# Improving a nanobody against a YueH family protein, substitution by substitution

The target is a YueH family protein from *Staphylococcus*.

Target sequence: MRIRNSAVDRLKIKEVQLAEVERQVYIYKNESERATLIAIPDLEWSMLLPDTQDEQELETELVMHLFTLMDDDDAEHIARQIIQWLQ

Starting nanobody, numbered sequentially along the chain: EVQLLESGGGLVQPGGSLRLSCAASGRTSSINRMGWFRQAPGKGREFVATIGWSSGSTYYGDSVKGRFTISRDNSKNTAYLQMNSLRAEDTAVYYCAALARVGVRAGVKRFEIYWGQGTQVTVSS

Predicted structure:
């Protein structure tokens, strides 16, 4: 195999409902930095999420960023969905 | 515009307790969350705790989890931080923060953070 299979397997494009619109969430695992890139282009937002945090720490890290972009219920729901997708 | 007034800081011995208050005024109907951050000399601003104004949901920084409790009284537009089992490393200026909705753009809500002036907490034996 000449193509790195891990690049295709490490990129996920998911959808979430926000303000009655389906919005794409890009999730890319960056092996070299031991972190995961989360991006929501519709919100012009992205972050690097460290791979080694436990779920409670990951949720806190995610919601603290998402609270600046959306209502609490949406932020908490989307954070939990992202964590589920990271498994 | 949202204005925040902190109170309750002071000098306390290790193992002691303090309660900080943050009274909000101005356009308080726009407040979505209140929270506390702290900054020790020579360090960046560190997240301490936040509470949802309507939801009541809470989140804490790892260094204070189990020792600090954030609460709110919506009728007084005030958030509180109960700090127990204080340690020397809790010494910092504590800033109240309010996250308020300021508009909607392309169907997506926009938020801004408003800051208080800070209150000093010193934990010293």
């Amino acid at each position: 195999m000449r193509i790195r299979n891990s690049a295709v397997d490490r990129l996920k494009i998911k959808e979430v409902q926000l303000a009655e619109v389906e919005r794409q969430v890009y999730i890319y695992k960056n092996e070299s930095e031991r972190a995961t890139l989360i991006a929501i282009p519709d919100l012009e937002w992205s972050m690097l999420l460290p791979d080694t945090q436990d779920e409670q720490e990951l949720e806190t890290e995610l919601v603290m960023h998402l609270f600046t972009l959306m209502d609490d219920d949406d932020a908490e729901h989307i954070a939990r969905q992202i964590i589920q997708w990271l498994q | 515009e949202v204005q925040l007034l902190e109170s309750g800081g002071g000098l306390v011995q290790p193992g002691g307790s303090l309660r900080l208050s943050c009274a909000a005024s101005g356009r308080t109907s726009s407040i979505n969350r209140m929270g506390w951050f702290r900054q020790a000399p020579g360090k960046g601003r560190e997240f301490v705790a936040t509470i949802g104004w309507s939801s009541g949901s809470t989140y804490y920084g790892d260094s204070v989890k189990g020792r600090f409790t954030i609460s709110r009284d919506n009728s007084k537009n005030t958030a509180y931080l109960q700090m127990n089992s204080l340690r020397a490393e809790d010494t910092a200026v504590y800033y109240c923060a309010a996250l308020a909705r300021v508009g909607v753009r392309a169907g997506v809500k926009r938020f801004e953070i408003y800051w208080g002036q800070g209150t000093q907490v010193t934990v010293s034996s």

Structures and binding effects alike are computed here; none of them was measured.

## Trial 1: R33->Q

R33 sits in CDR1. In the starting design it packed on the target's F67 and D72 and formed a salt bridge with D72. This substitution kept a polar side chain but removed the positive charge.

For R33->Q, predicted binding to the target was far lower, so the starting design remained the current lead. The binder shifted in the model. Q33 hydrogen-bonded to T60 and to the backbone of E57, and packed on T60 and M64, while N32 and Y59 lost hydrogen bonds to D72 and E59. The likely reason is the lost charge: a neutral glutamine cannot form a salt bridge with D72.

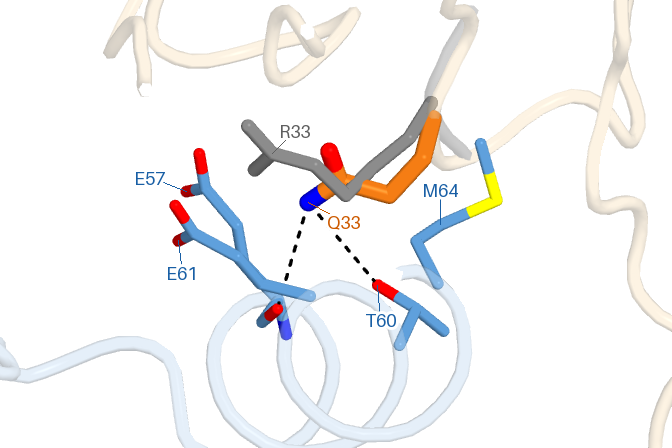
Close-up of R33->Q with the old binder laid onto the new pose: old side chain gray, new one orange, and target residues E57, T60, E61 and M64 blue. Here and below, any dashes link polar atoms that lie close in one sampled model; the text goes by what most predictions agree on, which may be fewer bonds.

## Trial 2: Y59->F

Y59, in CDR2, hydrogen-bonded to the target's E59 and E76 and packed on E59, T60, V63, F67 and E76. Phenylalanine keeps the ring but drops the hydroxyl.

Against the current lead, the Y59->F variant was predicted to lose on affinity, by a plain margin, and was not carried forward. F59 still packed on V63, F67 and E76, but both hydrogen bonds were gone. The ring alone probably could not make up for losing the polar group beside two acidic residues.

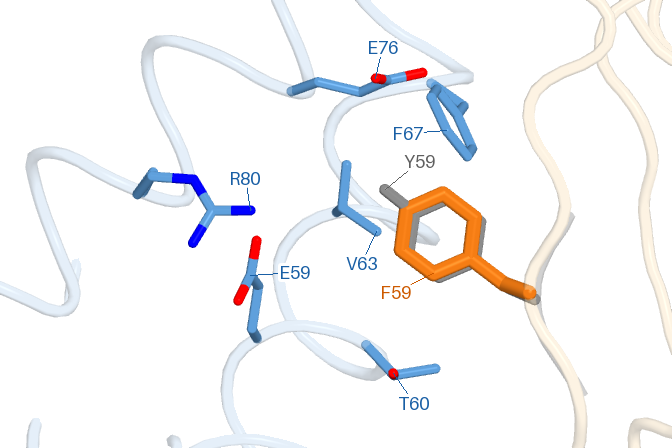
Close-up of Y59->F with target residues E59, T60, V63, F67, E76 and R80.

## Trial 3: R33->V + Y59->L

This trial changed both residues just discussed, again from the starting design. The D72 salt bridge of R33 and the broad contacts of Y59 were both at stake, with two greasy side chains going in.

According to the prediction, R33->V + Y59->L made the binder much worse at holding the target, and the lead did not change. The binder took up a different pose. V33 packed on T60 and M64, while L59 ended up only loosely near a different patch that included M47, P50 and H65. Neither new side chain can replace the lost charge or hydrogen bonds, which may be why the original placement was lost. The trial cannot divide the blame between them.

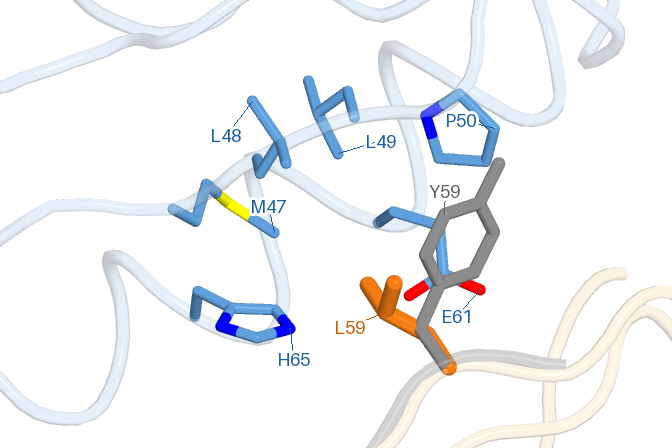
Close-up of Y59->L with the old binder laid onto the new pose and target residues M47, L48, L49, P50, E61 and H65.

## Trial 4: G52->N

G52 is a CDR2 residue with no side chain to offer, and it made only slight contact with the target's D72. Asparagine adds a polar group there.

For G52->N, binding was predicted to be far lower, and the current lead stood. The model gave no placement that could be trusted, so there are no new contacts to interpret. The added bulk may have been hard to accommodate, but that is only a guess.

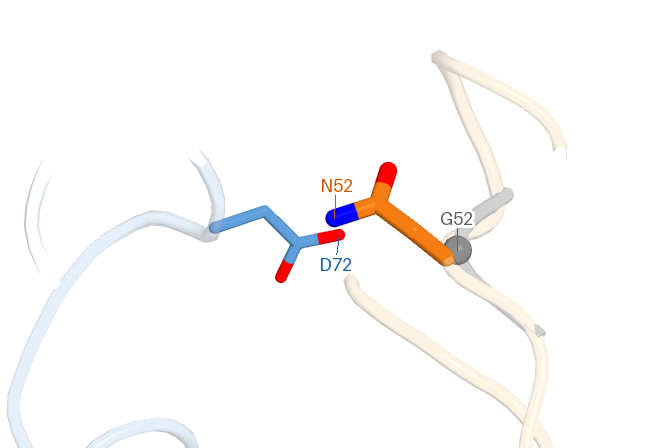
Close-up of G52->N with the variant laid onto the earlier design's pose and target residue D72.

## Trial 5: T50->L

T50, also in CDR2, lay at the edge of the interface, with a marginal contact to the target's M64. Leucine is larger and fully greasy, which might seem to suit a methionine neighbor.

Against the current lead, the T50->L variant was predicted to lose heavily on affinity, and it was dropped. Once more the modelled complex was too uncertain to read contacts from. The extra size may have disturbed the fit, though nothing in the contacts confirms it.

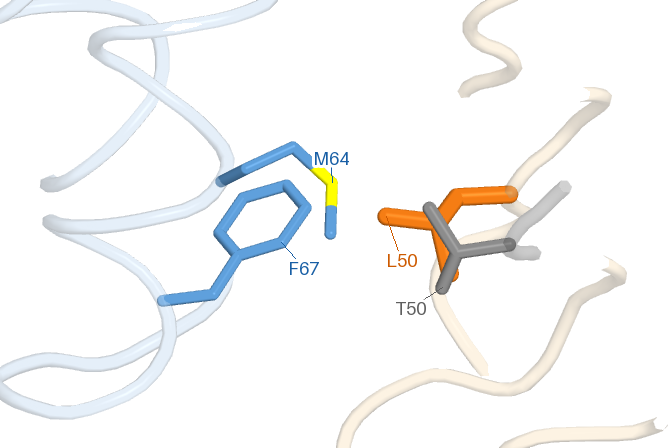
Close-up of T50->L with target residues M64 and F67.

## Trial 6: Y59->R + F111->I

Here the well-connected Y59 became a charged arginine, and F111 in CDR3, which packed on the target's T68, L69 and M70, became isoleucine.

According to the prediction, Y59->R + F111->I made the binder far worse at holding the target, leaving the lead unchanged. No reliable pose emerged. Arginine could in principle pair with E59 or E76, but it lacks tyrosine's aromatic ring for the greasy V63 and F67. That may have contributed, though the two substitutions were never separated.

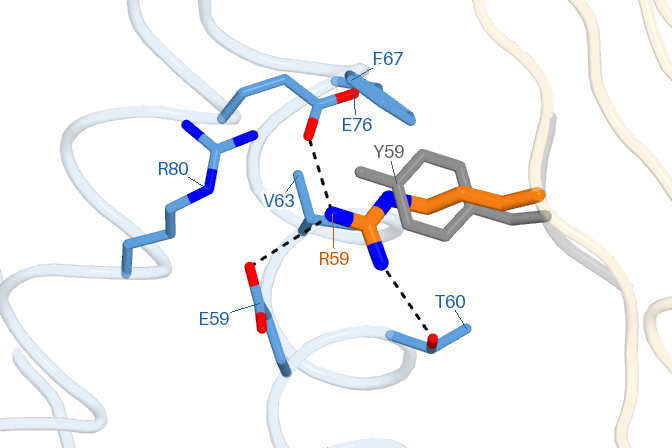
Close-up of Y59->R with target residues E59, T60, V63, F67, E76 and R80.

## Trial 7: S55->N

S55 in CDR2 made a hydrogen bond to the target's D72. Asparagine is a little longer and still polar.

For S55->N, predicted binding to the target was steady, so the current lead was kept. N55 hydrogen-bonded to D73 and E76 instead of D72. One polar side chain seems to have stood in for another on an acidic stretch of the target.

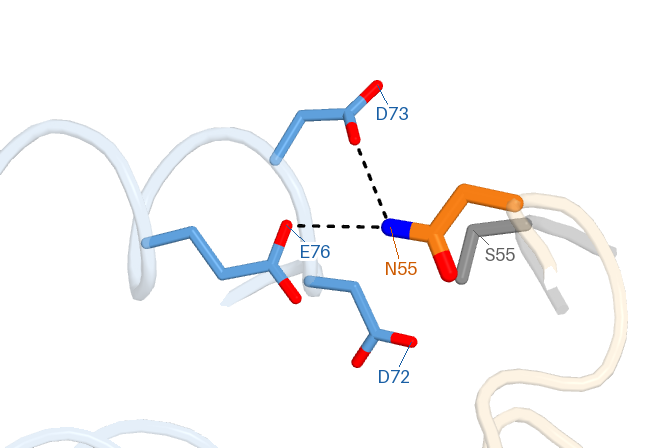
Close-up of S55->N with target residues D72, D73 and E76.

## Trial 8: Y59->G

This substitution removed the Y59 side chain altogether, and with it every contact that the side chain made with E59, T60, V63, F67 and E76.

Against the current lead, the Y59->G variant was predicted to lose on affinity by a wide margin, and it was set aside. The model could not place the binder with confidence. Glycine offers neither ring nor hydroxyl, so the loss of both probably explains the drop.

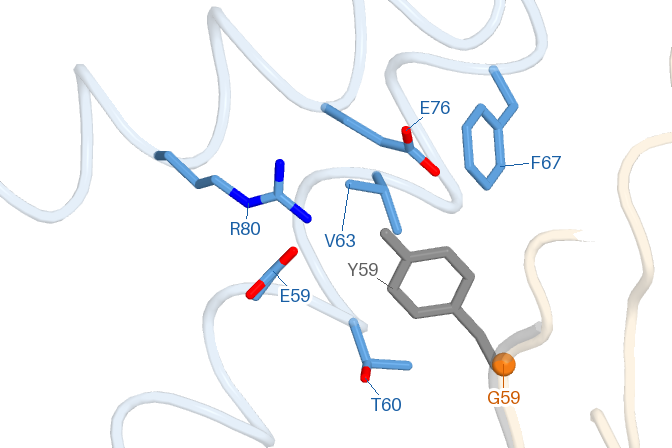
Close-up of Y59->G with the variant laid onto the earlier design's pose and target residues E59, T60, V63, F67, E76 and R80.

## Trial 9: F111->L

F111 packed on the target's T68, L69 and M70, at the end of a helix and the start of a loop. Leucine stays greasy but loses the aromatic ring.

According to the prediction, F111->L made the binder plainly worse at holding the target, and the lead was retained. Yet L111 packed on the same three residues, V108 gained packing on L18 and M70, and the backbone of A106 gained a hydrogen bond to R23. These contacts do not explain the decline.

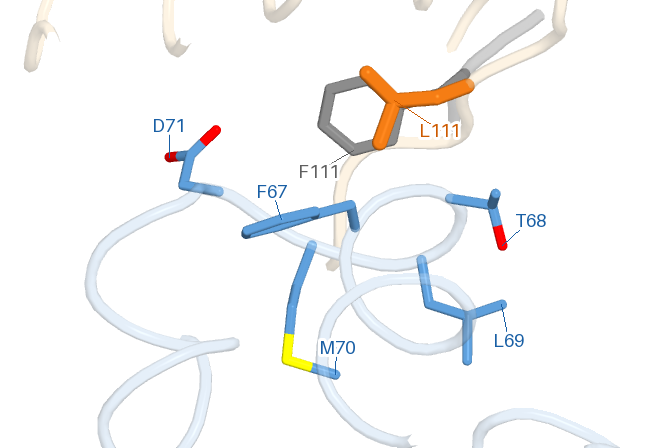
Close-up of F111->L with target residues F67, T68, L69, M70 and D71.

## Trial 10: L99->V

L99 in CDR3 packed on the target's F67 and T68. Valine is a smaller greasy side chain.

For L99->V, binding was predicted to be steady, and the current lead stayed in place. V99 had only faint contact with F67 and T68. The binder's F37 and I113 picked up packing on M64 and T68, while S55 lost its hydrogen bond to D72 and V108 its packing on L43. The gains and losses may roughly have cancelled.

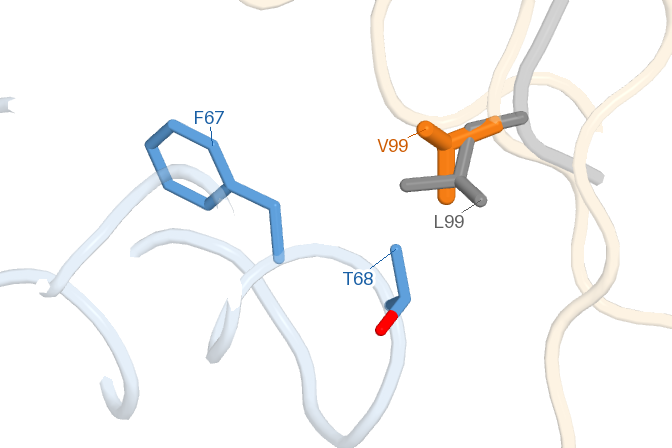
Close-up of L99->V with target residues F67 and T68.

## Trial 11: G52->S + F111->M

Serine is a smaller addition at G52 than asparagine, and methionine gave F111's position a flexible, greasy side chain. The old residues contributed a slight contact with D72 and packing on T68, L69 and M70.

Against the current lead, the G52->S + F111->M variant was predicted to lose on affinity, clearly though not drastically, and it went no further. S52 hydrogen-bonded to D72, but S55 lost its own bond there. M111 packed only on T68, and that thinner greasy contact may have hurt. The pair was not tested apart.

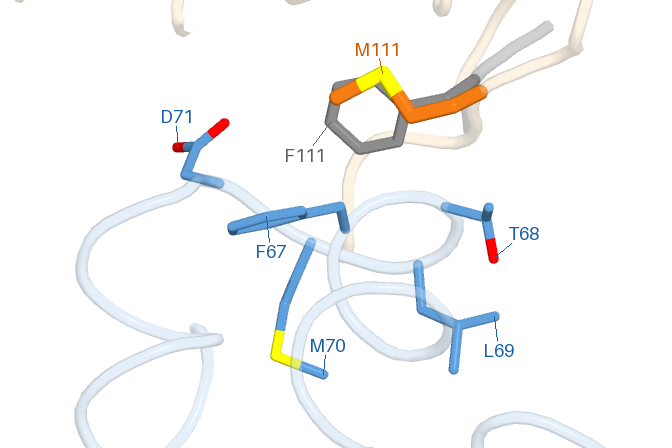
Close-up of F111->M with target residues F67, T68, L69, M70 and D71.

## Trial 12: V108->L + F111->Y

V108 in CDR3 packed on the target's L43, and F111 on T68, L69 and M70. Leucine enlarged the first side chain, while tyrosine added a hydroxyl to the second.

According to the prediction, V108->L + F111->Y made the binder better at holding the target, by a plain margin. Both substitutions were carried forward in a new current lead. L108 packed on L18, A19, L43 and M70; Y111 packed on T68 and M70, with a backbone-to-backbone hydrogen bond to T68. The larger greasy side chain at 108 plausibly helped, but the trial does not isolate it from F111->Y.

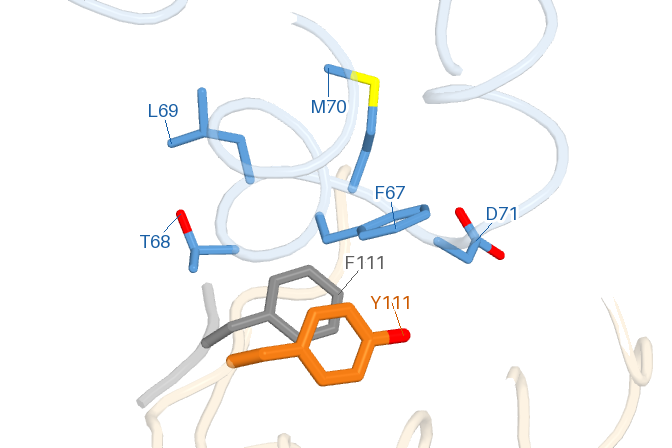
Close-up of F111->Y with target residues F67, T68, L69, M70 and D71.

## Trial 13: L99->K + R105->K

In the new lead, L99 packed on the target's F67, and R105, also in CDR3, formed a salt bridge with E44. Both became lysine.

For L99->K + R105->K, predicted binding was lower, and the current lead held. K99 formed a salt bridge with D72, hydrogen-bonded to the backbone of F67 and M70, and still packed on F67. K105 had no stable contact, and N32 and S55 lost their hydrogen bonds to D72. The new charge pairing may simply have displaced existing polar contacts, though the effects of the two lysines cannot be told apart.

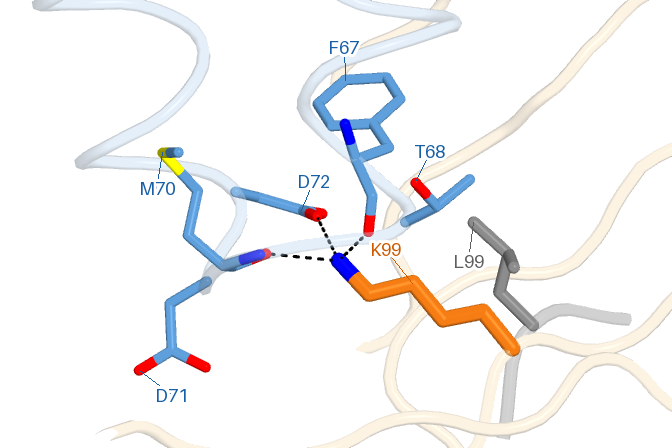
Close-up of L99->K with target residues F67, T68, M70, D71 and D72.

## Trial 14: N32->D + R105->V

N32 in CDR1 hydrogen-bonded to the target's D72, and R105 paired with E44. Aspartate brought a negative charge to the first position, and valine removed a positive one from the second.

Against the current lead, the N32->D + R105->V variant was predicted to tie on affinity, so neither substitution was adopted. D32 sat near the like-charged D71, and V105 made no lasting contact. Elsewhere, L108 packed on R23, and Y111 packed on L69 and hydrogen-bonded to the backbone of D71. Those gains may have offset the lost polar contacts.

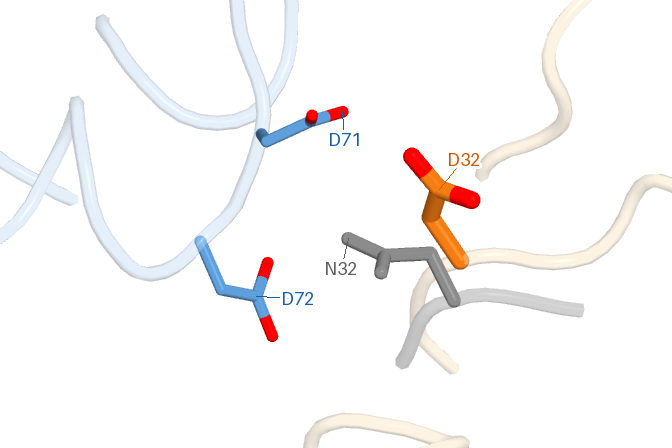
Close-up of N32->D with target residues D71 and D72.

## Trial 15: N32->D + L108->V

N32->D appeared again, this time with L108 returned to the starting valine. L108 had been packing on the target's L18, A19, L43 and M70.

According to the prediction, N32->D + L108->V made the binder far worse at holding the target, and the lead was unchanged. The pose shifted, V108 packed only on L43, D32 again lay near D71, and R105 lost its salt bridge with E44. The smaller side chain at 108 probably cost greasy contact, but a combined effect with N32->D remains possible.

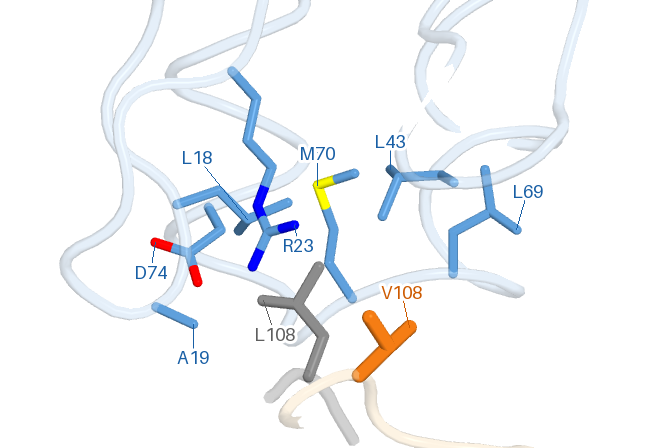
Close-up of L108->V with target residues L18, A19, R23, L43, L69, M70 and D74.

## Trial 16: R33->K + K109->E

R33 still held its salt bridge with the target's D72, and K109 in CDR3 had one with D71. Lysine kept the charge at 33, whereas glutamate reversed it at 109.

For R33->K + K109->E, binding was predicted to be far lower, and the current lead survived. No dependable pose came out of the model. A negative charge facing D71 would be expected to repel, which may account for much of the loss, but the share due to R33->K is unknown.

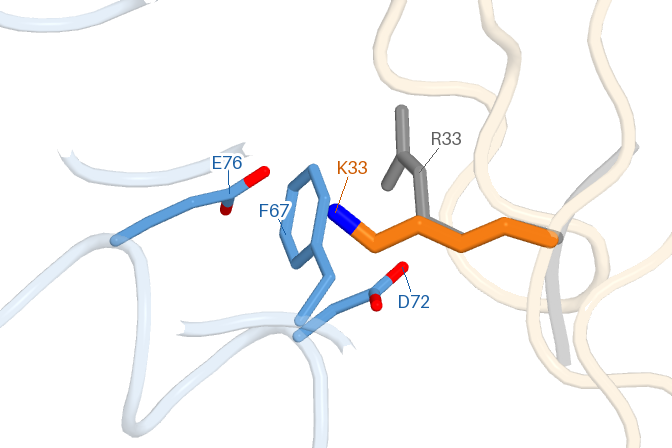
Close-up of R33->K with the variant laid onto the earlier design's pose and target residues F67, D72 and E76.

## Trial 17: R110->H + Y111->I

R110 in CDR3 hydrogen-bonded to the backbone of the target's T68 and packed on L69. Y111 packed on T68 and M70 and shared a backbone-to-backbone hydrogen bond with T68.

Against the current lead, the R110->H + Y111->I variant was predicted to tie on affinity, and it was not taken up. H110 had no lasting contact, while I111 packed on T68 and L69. N32, S55 and R105 also lost their polar contacts with D72 and E44. The contacts do not explain why so many losses left the prediction level.

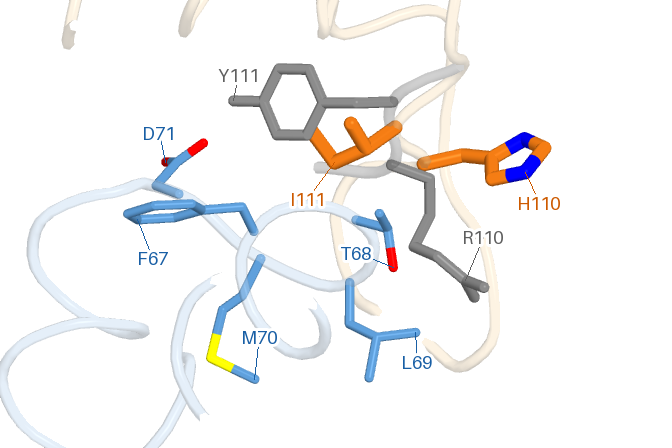
Close-up of R110->H + Y111->I with target residues F67, T68, L69, M70 and D71.

## Trial 18: L99->W

L99 packed on the target's F67, a helix residue. Tryptophan put a much larger aromatic side chain in its place.

According to the prediction, L99->W made the binder far better at holding the target, and it became the current lead. W99 packed on both M64 and F67, and I113 gained packing on T68. The broad aromatic surface probably suited these two greasy neighbors.

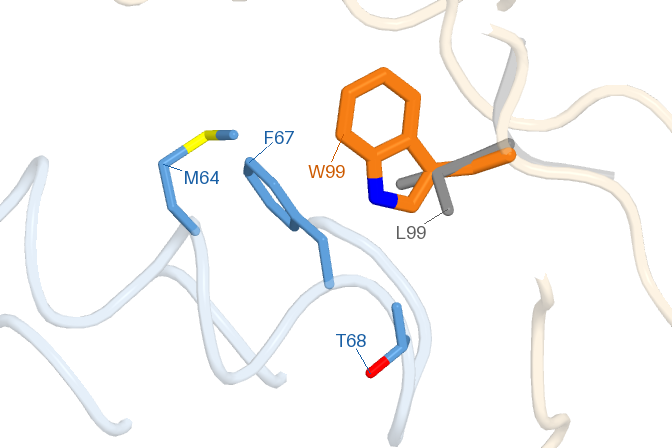
Close-up of L99->W with target residues M64, F67 and T68.

## The final design

The best design overall carried V108->L, F111->Y and L99->W, and its binding was predicted to be far stronger than that of the starting nanobody.

Final sequence: EVQLLESGGGLVQPGGSLRLSCAASGRTSSINRMGWFRQAPGKGREFVATIGWSSGSTYYGDSVKGRFTISRDNSKNTAYLQMNSLRAEDTAVYYCAAWARVGVRAGLKRYEIYWGQGTQVTVSS

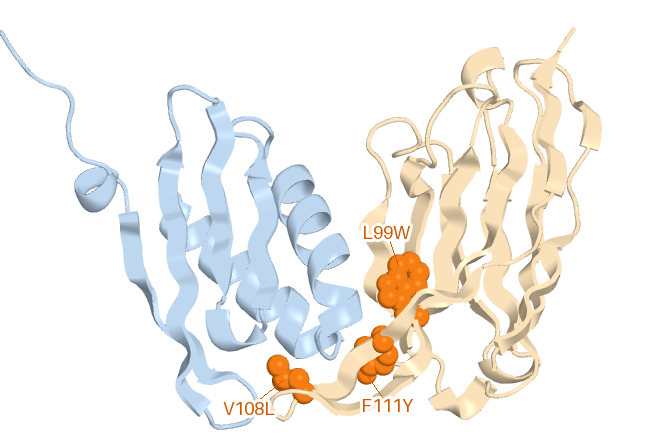
The whole final complex, with the target pale blue, the binder pale orange and the side chains that differ from the start shown as orange spheres.

## What this target wants from a binder

The predictions favor a binder that joins greasy contacts to well-placed polar ones. Position 99 faces M64 and F67 and favored a large aromatic: tryptophan gained greatly, valine was level with leucine, and lysine fell short alongside R105->K. Position 108 appears to want leucine, which reaches L18, A19 and L43, although neither trial there tested it alone.

Position 59 favors tyrosine, whose ring meets V63 and F67 while its hydroxyl allows hydrogen bonds with E59 and E76; no replacement matched it. Position 33 favors arginine beside D72. Losing its charge was costly, and lysine remains unresolved because it was tried only with K109->E. A positive charge at 109 also looks sensible near D71, with the same caveat.

Position 111 is less clear. Tyrosine belongs to the best design, leucine did worse in the starting background, and isoleucine held level in a later pair. Positions 32, 55 and 105 seem more forgiving: S55->N was level alone, and N32->D with R105->V was level together.

The predictions advise against added bulk at positions 50 and 52, against stripping the side chain from 59, and against putting negative charge near the target's acidic D71 and D72 without good reason.